Student: The target is an endonuclease from Gammaproteobacteria, or possibly one domain of it: MNWSVYIIIASDHSLYTGITTDICRRWKQHSDGKGGARYFRGRKPTWLAYFEPGHDRSTASRREAEIKKWPKQKKQALLQSDSNQVSQLNGLLPTAT

The starting antibody Fv, numbered sequentially along each chain, is: VH: QVQLQESGAEVMKPGASVKISCKATGYTSTHQAIEWMKQRPGGGLEYIGEIYLSDGDTYYNEKFKGKATFTADTSSNTAYMQLSSLTSEDSAVYYCARLVYLVLYWGQGTTLTVSS VL: DIELTQSPATLSVTPGDSVSLSCRASQSVYIVLHWYQQKSHEPPRLLIKYASTLASGIPSRFSGSGSGTDFTLSINSVETEDFGMYFCGQADKIPLTFGGGTKLEIK

Computed backbone of the complex, before any changes:
Amino acid sequence: MNWSVYIIIASDHSLYTGITTDICRRWKQHSDGKGGARYFRGRKPTWLAYFEPGHDRSTASRREAEIKKWPKQKKQALLQSDSNQVSQLNGLLPTAT
Amino acid sequence: QVQLQESGAEVMKPGASVKISCKATGYTSTHQAIEWMKQRPGGGLEYIGEIYLSDGDTYYNEKFKGKATFTADTSSNTAYMQLSSLTSEDSAVYYCARLVYLVLYWGQGTTLTVSS
Amino acid sequence: DIELTQSPATLSVTPGDSVSLSCRASQSVYIVLHWYQQKSHEPPRLLIKYASTLASGIPSRFSGSGSGTDFTLSINSVETEDFGMYFCGQADKIPLTFGGGTKLEIK
């Protein structure tokens, strides 16, 4: 149970959904452009806006695929939902309290 | 949280240039932008553009290209906006702000008065 | 650019009245539409974020609704401290754009 689902707000105000076992390492990869997603070639990751820990590889992959199919409005609403645990990362990553 | 401190009010003559500063304290993001807005008397708000403090990358609203120029001092987390060739149309309150999860949090504003 | 049209331009009310302010976007901004209050000689203050979420420290008499292109700010039982300007602003697309404002004034 070491997989997490996350959403990043990019500099063009778009939302990027991903999964990881190490959110701090994954943020650094995206931010530095070394080993990060192609999505961030020309976009900056500005805020880590969503964090949903407690998954295994399979459940995280299914959750990621589900969220990616949602219209943008639904993804934005997810950022304000009780399932968002991003505040656990305050002080560690670019998050707001 | 993040706090923004703008430079003080300015009174300028037409044709001059002015530089307004915005210092960000309490910064928590590696890719932090400072947003700039203009508010003329009568209350209308216009977005001027933004500068990223991390690398100096900029975006200008087309309406303000050639009027506003952004610079940044990353070591002090300070953004600057220079306004050139001032006219009475430039008389306004200028705000810097941060986008925090796409929500604006505003500085206190800098009043610019351009008069002959 | 996304145009935001606020109506009415001025709203004259007696304290205790309930009011609604409208903001219409020229194209969808989904829910990335925020409401700000501005009193004389002050910066804008966040009231409602993401169309309907009450900002911290804002009284519950304020509420917001809508998505896409049509948005409403409601004030239930206006208080004397509520008089001032109200702006909508969208942050879904660059450039950021704002409504022209609604002045809430005492009748």
């Amino acid at each position: 149970m070491n997989w997490s689902v996350y959403i990043i707000i990019a500099s063009d105000h778009s939302l990027y959904t991903g999964i990881t076992t190490d959110i701090c390492r994954r943020w650094k990869q995206h931010s530095d452009g070394k080993g990060g997603a192609r999505y961030f070639r020309g976009r900056k990751p500005t805020w880590l806006a969503y964090f949903e820990p407690g998954h295994d590889r399979s459940t995280a992959s299914r959750r990621e695929a589900e969220i990616k199919k949602w219209p943008k409005q639904k993804k934005q609403a997810l950022l304000q939902s009780d399932s968002n645990q991003v505040s656990q990362l305050n002080g560690l990553l670019p998050t707001a309290t | 949280q993040v706090q923004l401190q703008e430079s003080g009010a300015e009174v300028m003559k037409p044709g001059a240039s002015v530089k307004i500063s915005c210092k960000a304290t309490g910064y928590t993001s590696t890719h932090q932008a400072i947003e700039w807005m203009k508010q003329r008397p009568g209350g209308g708000l216009e977005y001027i553009g933004e500068i990223y403090l991390s690398d100096g990358d900029t975006y200008y609203n087309e309406k303000f290209k050639g009027k506003a120029t952004f610079t940044a001092d990353t070591s002090s987390n300070t953004a600057y906006m220079q306004l050139s060739s001032l006219t009475s149309e430039d008389s306004a309150v200028y705000y810097c702000a941060r986008l925090v999860y796409l929500v604006l949090y505003w500085g206190q504003g800098t009043t610019l008065t351009v008069s002959s | 650019d996304i145009e935001l049209t606020q109506s009415p331009a001025t709203l004259s009310v007696t304290p205790g009245d309930s009011v609604s302010l409208s903001c219409r976007a020229s194209q969808s901004v989904y829910i990335v539409l925020h409401w700000y209050q501005q009193k004389s000689h002050e910066p804008p203050r966040l009231l409602i974020k993401y169309a309907s979420t009450l900002a911290s420290g804002i009284p519950s008499r304020f509420s917001g609704s809508g998505s896409g292109t049509d948005f409403t700010l409601s004030i239930n039982s206006v208080e004397t401290e509520d008089f001032g300007m109200y702006f909508c602003g969208q942050a879904d697309k660059i450039p950021l754009t704002f409504g022209g404002g609604t002045k809430l004034e005492i009748k």

Tutor: All structures and binding effects here are computed predictions, not measurements.

Student: Heavy-chain H31, in CDR-H1, lightly brushes target S31, P45 and T46. What does H31->T do?

Tutor: It is predicted to be very harmful, leaving no reliable binding arrangement. Those light contacts hardly explain so large a loss, though threonine may lack the reach or hydrogen-bonding geometry of the histidine ring. The starting design remains the parent.

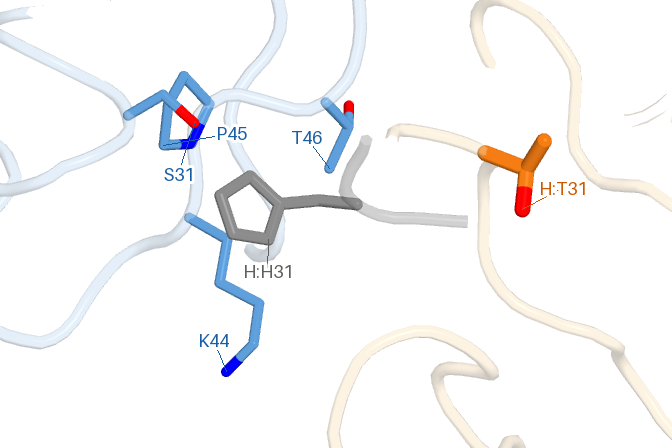
Heavy-chain H31->T laid onto the parent's pose, with the old side chain gray, the new one orange, and target S31, K44, P45 and T46 blue. Here and below, any dashes link polar atoms that lie close in one sampled model; the text counts only contacts that most of the models share.

Student: What about heavy-chain S29->Y with Y101->P? S29, in CDR-H1, rests against target P94. Y101, in CDR-H3, contacts target I9, W47, L48, A49, T95 and A96, hydrogen-bonding to the backbone of L48 and A96.

Tutor: The modelled interaction gets stronger, and this mutant becomes the parent. Heavy-chain Y29 spreads across target W47, L93 and P94, while heavy-chain P101 keeps I9, W47 and A96 but loses the tyrosine's hydrogen bonds. Heavy-chain H31 also gains a hydrogen bond to the backbone of target S31. The aromatic ring may cover more nonpolar surface and proline may stiffen the loop, but their contributions cannot be separated.

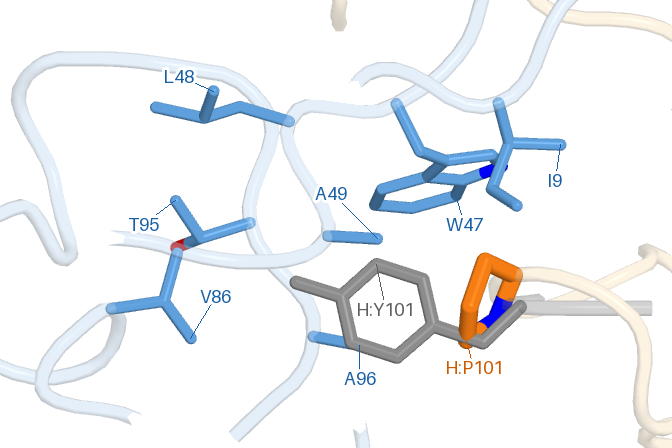
Heavy-chain Y101->P with target I9, W47, L48, A49, T95 and A96.

Student: Light-chain I94, in CDR-L3, lies against target H13. How does I94->K fare?

Tutor: It is predicted to be harmless but no improvement, so the parent stays. The lysine hydrogen-bonds to the backbone of target S11, and heavy-chain Y52 picks up target T46. These gains may offset the lost contact with H13.

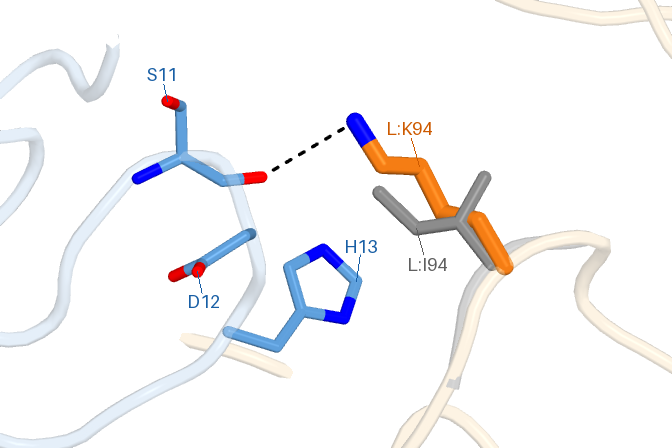
Light-chain I94->K with target S11, D12 and H13.

Student: In the same loop, the backbone of light-chain A91 hydrogen-bonds to target H13. What happens with A91->Y?

Tutor: The modelled interaction gets much weaker, and the complex has no dependable pose. A backbone bond needs a close approach, which a bulky ring probably obstructs. Alanine stays.

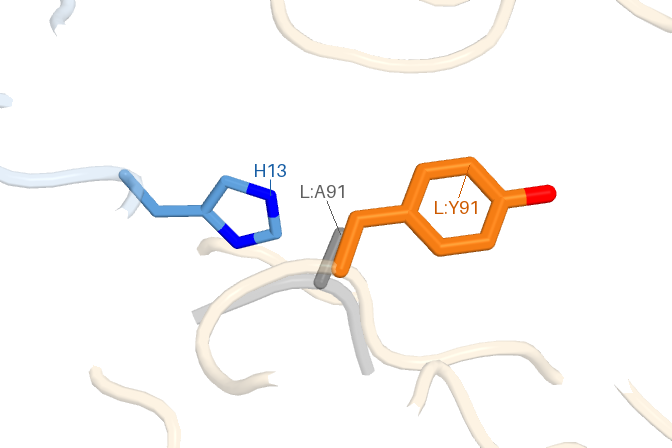
Light-chain A91->Y with target H13.

Student: Heavy-chain V100, in CDR-H3, leans on target W47. And V100->I?

Tutor: The modelled interaction is essentially unchanged, so valine is kept. Isoleucine holds W47 and also reaches target A96. Heavy-chain Q32 gains a hydrogen bond to the backbone of target T46, which heavy-chain Y52 now touches too. Either branched hydrophobic residue seems adequate, and the added contacts bring no clear benefit.

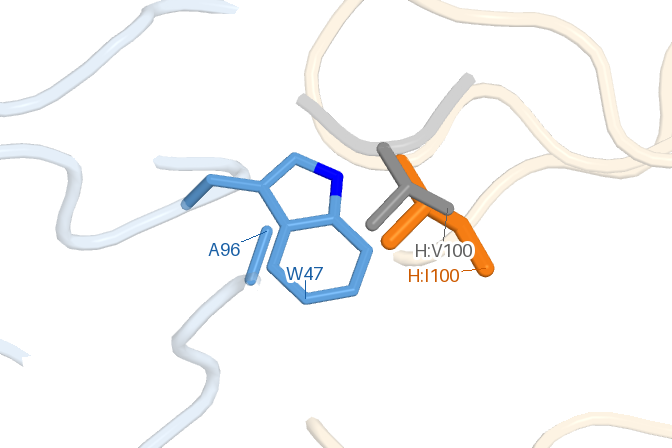
Heavy-chain V100->I with target W47 and A96.

Student: Suppose heavy-chain Y52->A comes with L102->A. Y52, in CDR-H2, sits against target S11 and K44, and L102, in CDR-H3, against target I9 and H13.

Tutor: That pair is predicted to be very harmful and is dropped. No trustworthy complex emerges. Shrinking both side chains probably leaves gaps at the interface, although either mutation could account for most of the damage.

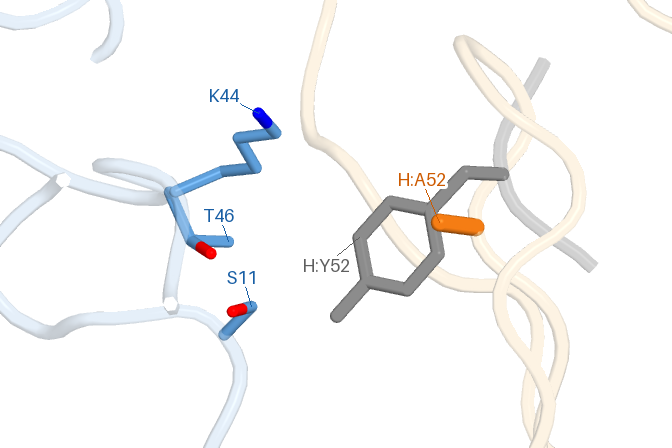
Heavy-chain Y52->A with target S11, K44 and T46.

Student: Heavy-chain T30 only grazes target S31 and P45. What comes of T30->K?

Tutor: It is predicted to be harmless, without displacing the parent. The lysine lies along target S31 and forms a salt bridge with target D32, while heavy-chain Y52 again meets target T46. An exposed salt bridge may barely repay the cost of shedding water and immobilizing a flexible side chain.

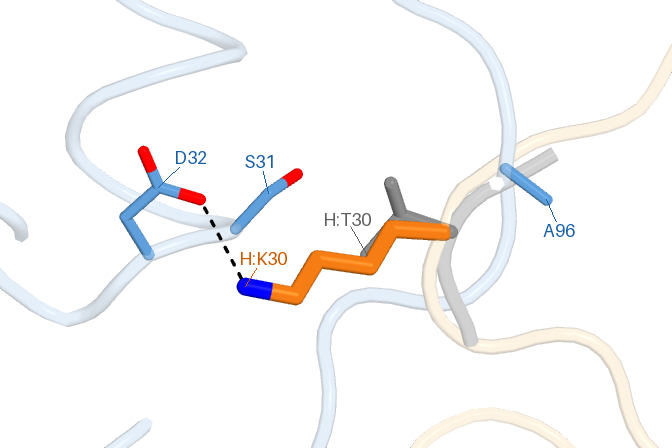
Heavy-chain T30->K with target S31, D32 and A96.

Student: In CDR-H3, heavy-chain R98 skims target W47, and the backbone of heavy-chain L99 hydrogen-bonds to it. What about R98->Y with L99->S?

Tutor: The modelled interaction gets far weaker, so neither is kept. Heavy-chain Y98 finds no lasting target contact, but S99 preserves the backbone bond, and heavy-chain D57 even gains contact with target K44. These contacts do not explain the loss. One or both original side chains may support the loop's shape.

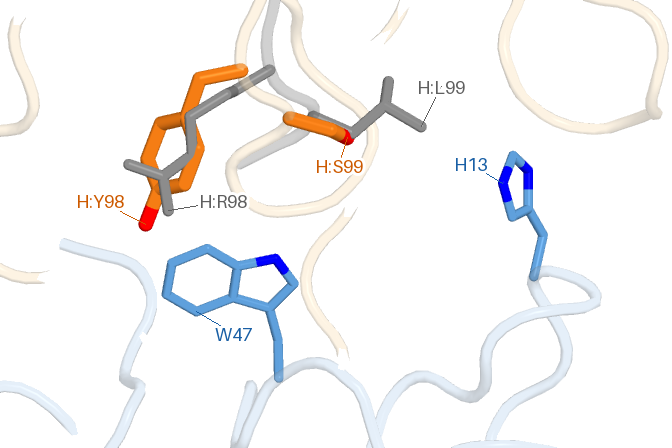
Heavy-chain R98->Y and L99->S with target H13 and W47.

Student: Light-chain K49 is a framework residue with no consistent target contact, and light-chain I94 touches target H13. How do K49->Y and I94->M do together?

Tutor: They are predicted to be very harmful, and the parent stands. Light-chain Y49 just reaches target Q80, and M94 still meets H13. Heavy-chain Y52 and D57 gain contact with target T46 and K44, respectively. Nothing there accounts for the drop. The earlier tolerance of lysine at light-chain 94 casts some suspicion on the framework mutation, but does not clear methionine.

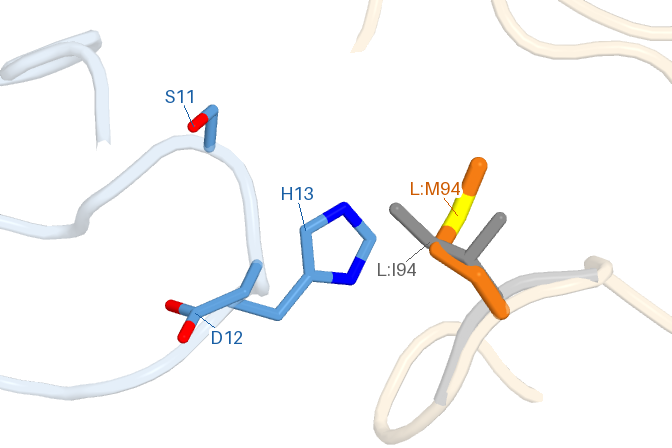
Light-chain I94->M with target S11, D12 and H13.

Student: Heavy-chain D55, in CDR-H2, forms a salt bridge with target K44. What if D55->S accompanies light-chain I94->F, at the position against target H13?

Tutor: The modelled interaction gets much weaker, with no convincing pose, and both are discarded. Serine cannot supply the negative charge, and a rigid phenyl ring may crowd H13. Either could be responsible.

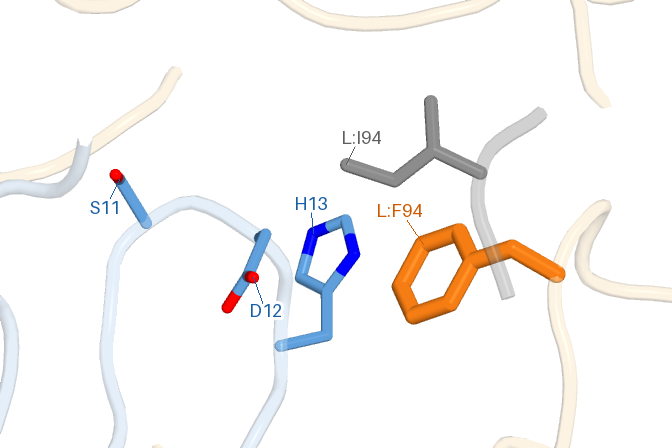
Light-chain I94->F with target S11, D12 and H13.

Student: Back at heavy-chain Y52, against target S11 and K44, what does Y52->F do alone?

Tutor: It is predicted to be harmless, with no gain, so tyrosine remains. Phenylalanine touches the same residues. That suggests the ring does the work here and the hydroxyl is dispensable.

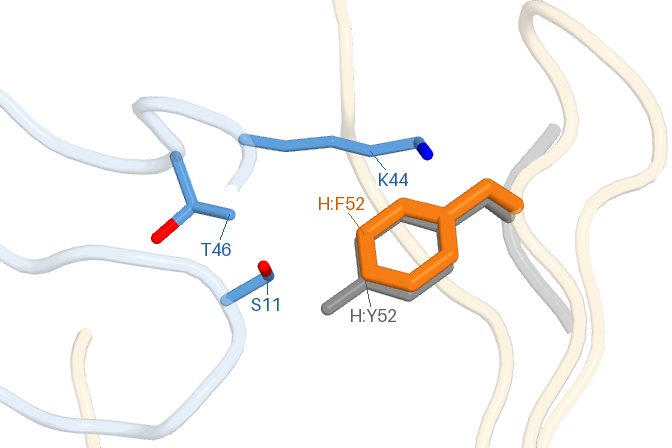
Heavy-chain Y52->F with target S11, K44 and T46.

Student: Consider heavy-chain D55->E with light-chain Y30->R. The aspartate pairs with target K44, and the tyrosine, in CDR-L1, rests on target K72 and Q73.

Tutor: This mutant is predicted to be very harmful and is not kept. Heavy-chain E55 hardly reaches K44 despite retaining the charge, and light-chain R30 contacts only Q73. Light-chain I31 and D92 lose their hydrogen bonds to target Q76, although light-chain K93 also leaves its unfavorable spot near K72. Glutamate may be too long for the salt bridge, and arginine may be repelled by K72, but the blame cannot be divided.

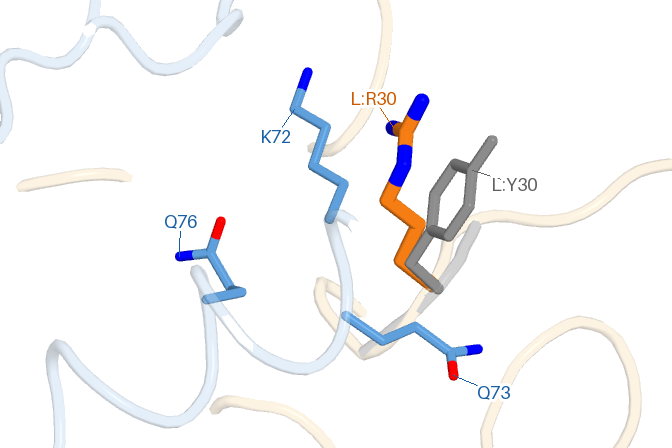
Light-chain Y30->R with target K72, Q73 and Q76.

Student: The parent's heavy-chain Y29 covers target W47, L93 and P94. What is the effect of Y29->F?

Tutor: The modelled interaction gets weaker, so tyrosine stays. The phenylalanine shifts toward target L48 and L89, retaining L93. Heavy-chain H31 loses its hydrogen bond to the backbone of target S31 and its contacts with target K44 and P45. Here the hydroxyl seems to matter, perhaps by anchoring the ring and with it the rest of CDR-H1.

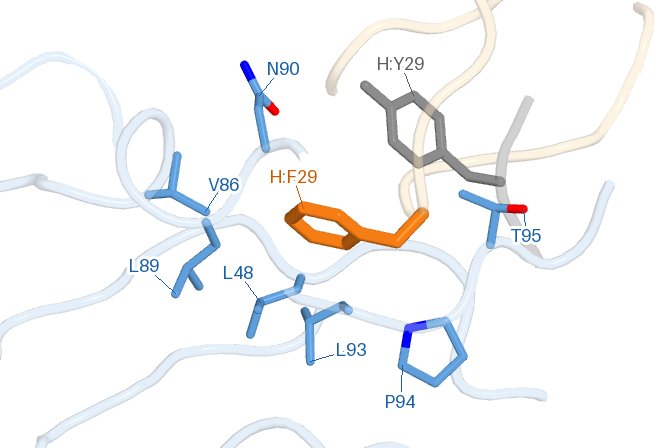
Heavy-chain Y29->F, with the old binder laid onto the new pose, beside target L48, L89, L93 and P94.

Student: Light-chain Y30 lies on target K72 and Q73. What happens with Y30->G?

Tutor: It is predicted to be helpful, and this mutant becomes the parent. Glycine makes only glancing contact with target Q73 and Q76. However, light-chain D92 gains a backbone hydrogen bond to K72, and the like-charge encounter between light-chain K93 and K72 disappears. Removing the ring probably gives the light-chain loops room or flexibility to settle against this polar helix. A residue can touch the target and still hinder its neighbors.

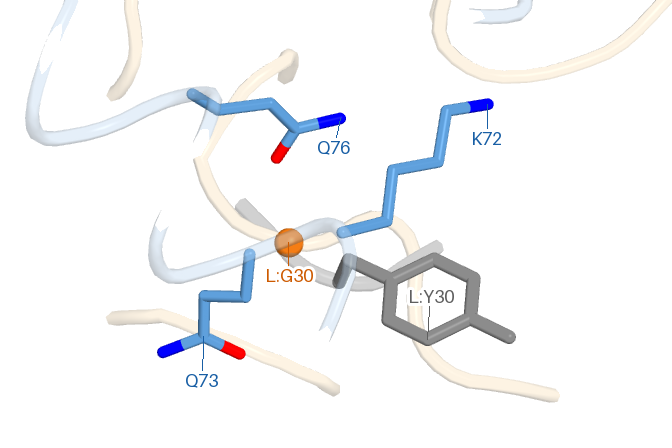
Light-chain Y30->G with target K72, Q73 and Q76.

Student: What about heavy-chain D55->Q on its own, at the salt bridge with target K44?

Tutor: The modelled interaction gets weaker, and aspartate is retained. Glutamine only brushes K44. Heavy-chain H31 loses its bond to the backbone of target S31, heavy-chain Y52 leaves target S11, and light-chain S67 loses a hydrogen bond to target Q73. New light-chain contacts with target K72 and A77 do not compensate. Together with the serine and glutamate mutants, this suggests a preference for a short acidic side chain, though only glutamine appears alone.

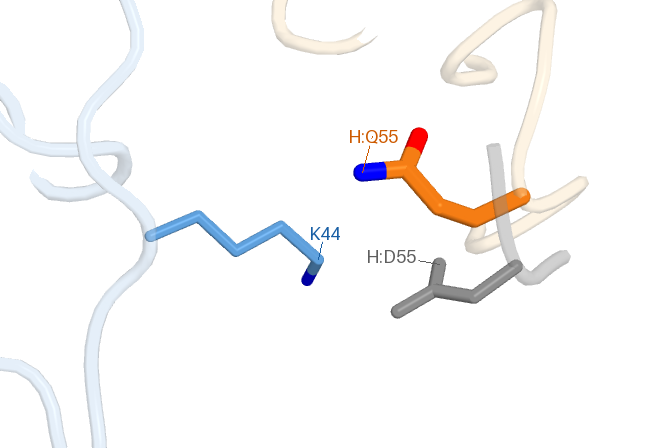
Heavy-chain D55->Q with target K44.

Student: Light-chain I31 nestles against target Q76 and hydrogen-bonds to it through the backbone. How does I31->G fare with heavy-chain L102->A, at the position against target I9 and H13?

Tutor: The pair is predicted to be very harmful and yields no credible pose, so the parent holds. Both mutations remove hydrophobic bulk, and consecutive glycines may leave CDR-L1 too loose. Heavy-chain L102->A has now appeared in two badly weakened mutants, but never by itself.

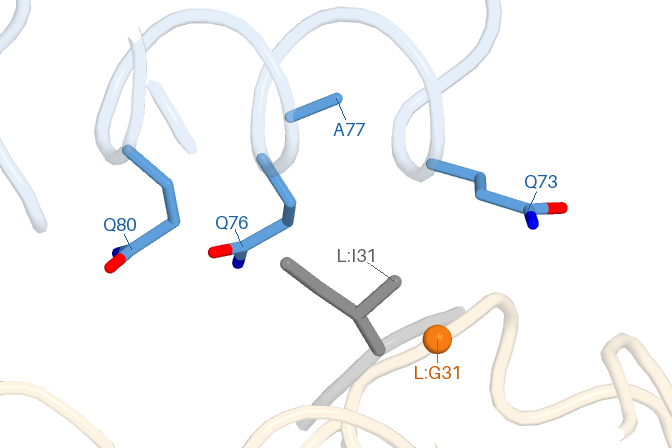
Light-chain I31->G with target Q73, Q76, A77 and Q80.

Student: And light-chain I31->K alone, at that same contact with target Q76?

Tutor: It is predicted to be harmful and is not adopted. Lysine scarcely touches Q76, the backbone hydrogen bond is gone, and light-chain I94 loses contact with target D12. Isoleucine's compact, branched shape probably seats the loop better than a flexible, charged chain does.

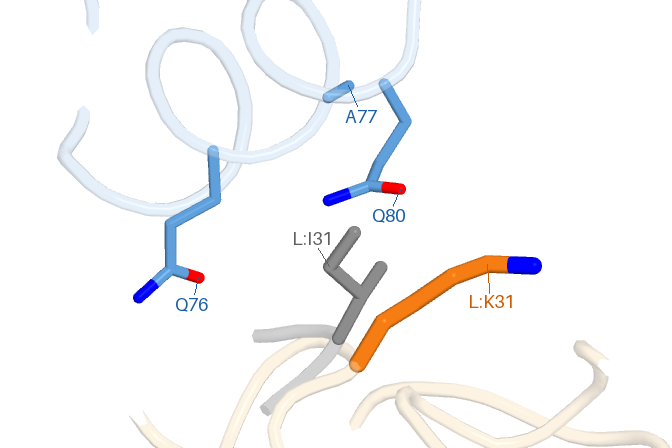
Light-chain I31->K with target Q76, A77 and Q80.

Student: Which design comes out best overall?

Tutor: The one carrying heavy-chain S29->Y and Y101->P with light-chain Y30->G. Its modelled interaction is much stronger than the starting design's, and its interface is predicted with confidence. Its sequence is: VH: QVQLQESGAEVMKPGASVKISCKATGYTYTHQAIEWMKQRPGGGLEYIGEIYLSDGDTYYNEKFKGKATFTADTSSNTAYMQLSSLTSEDSAVYYCARLVPLVLYWGQGTTLTVSS VL: DIELTQSPATLSVTPGDSVSLSCRASQSVGIVLHWYQQKSHEPPRLLIKYASTLASGIPSRFSGSGSGTDFTLSINSVETEDFGMYFCGQADKIPLTFGGGTKLEIK

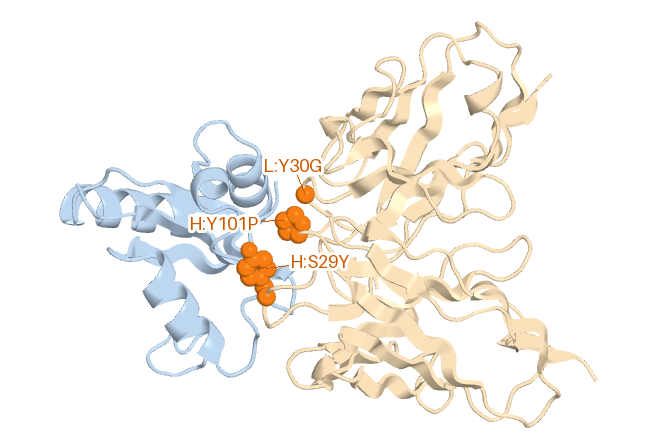
The whole final complex, with the target pale blue, the binder pale orange, and side chains that differ from the start as orange spheres.

Student: What does this target want from a binder?

Tutor: Around target I9, W47 and L93 to A96, the predictions favor nonpolar cover. Heavy-chain V100, P101 and L102 supply it, with isoleucine equally acceptable at 100, while heavy-chain L99 bonds to W47 through its backbone. Heavy-chain 29 does best as tyrosine, which in the final model hydrogen-bonds to the backbone of target L93.

Around target S31 and K44, they favor histidine at heavy-chain 31, an aromatic ring at heavy-chain 52 and aspartate at heavy-chain 55, with heavy-chain D57 also pairing with K44. Near target H13, light-chain 91 should probably stay small, while light-chain 94 accepts isoleucine or lysine. Along the target helix from K72 to Q80, they favor glycine at light-chain 30 and isoleucine at light-chain 31, alongside light-chain D92, which forms a salt bridge with K72.

The predictions argue against bulk where the backbone approaches the target, giving up the short acid facing target K44, and trimming several packing side chains at once. They also counsel caution at heavy-chain 98 and 99, and against assuming that an extra contact or salt bridge strengthens the modelled interaction.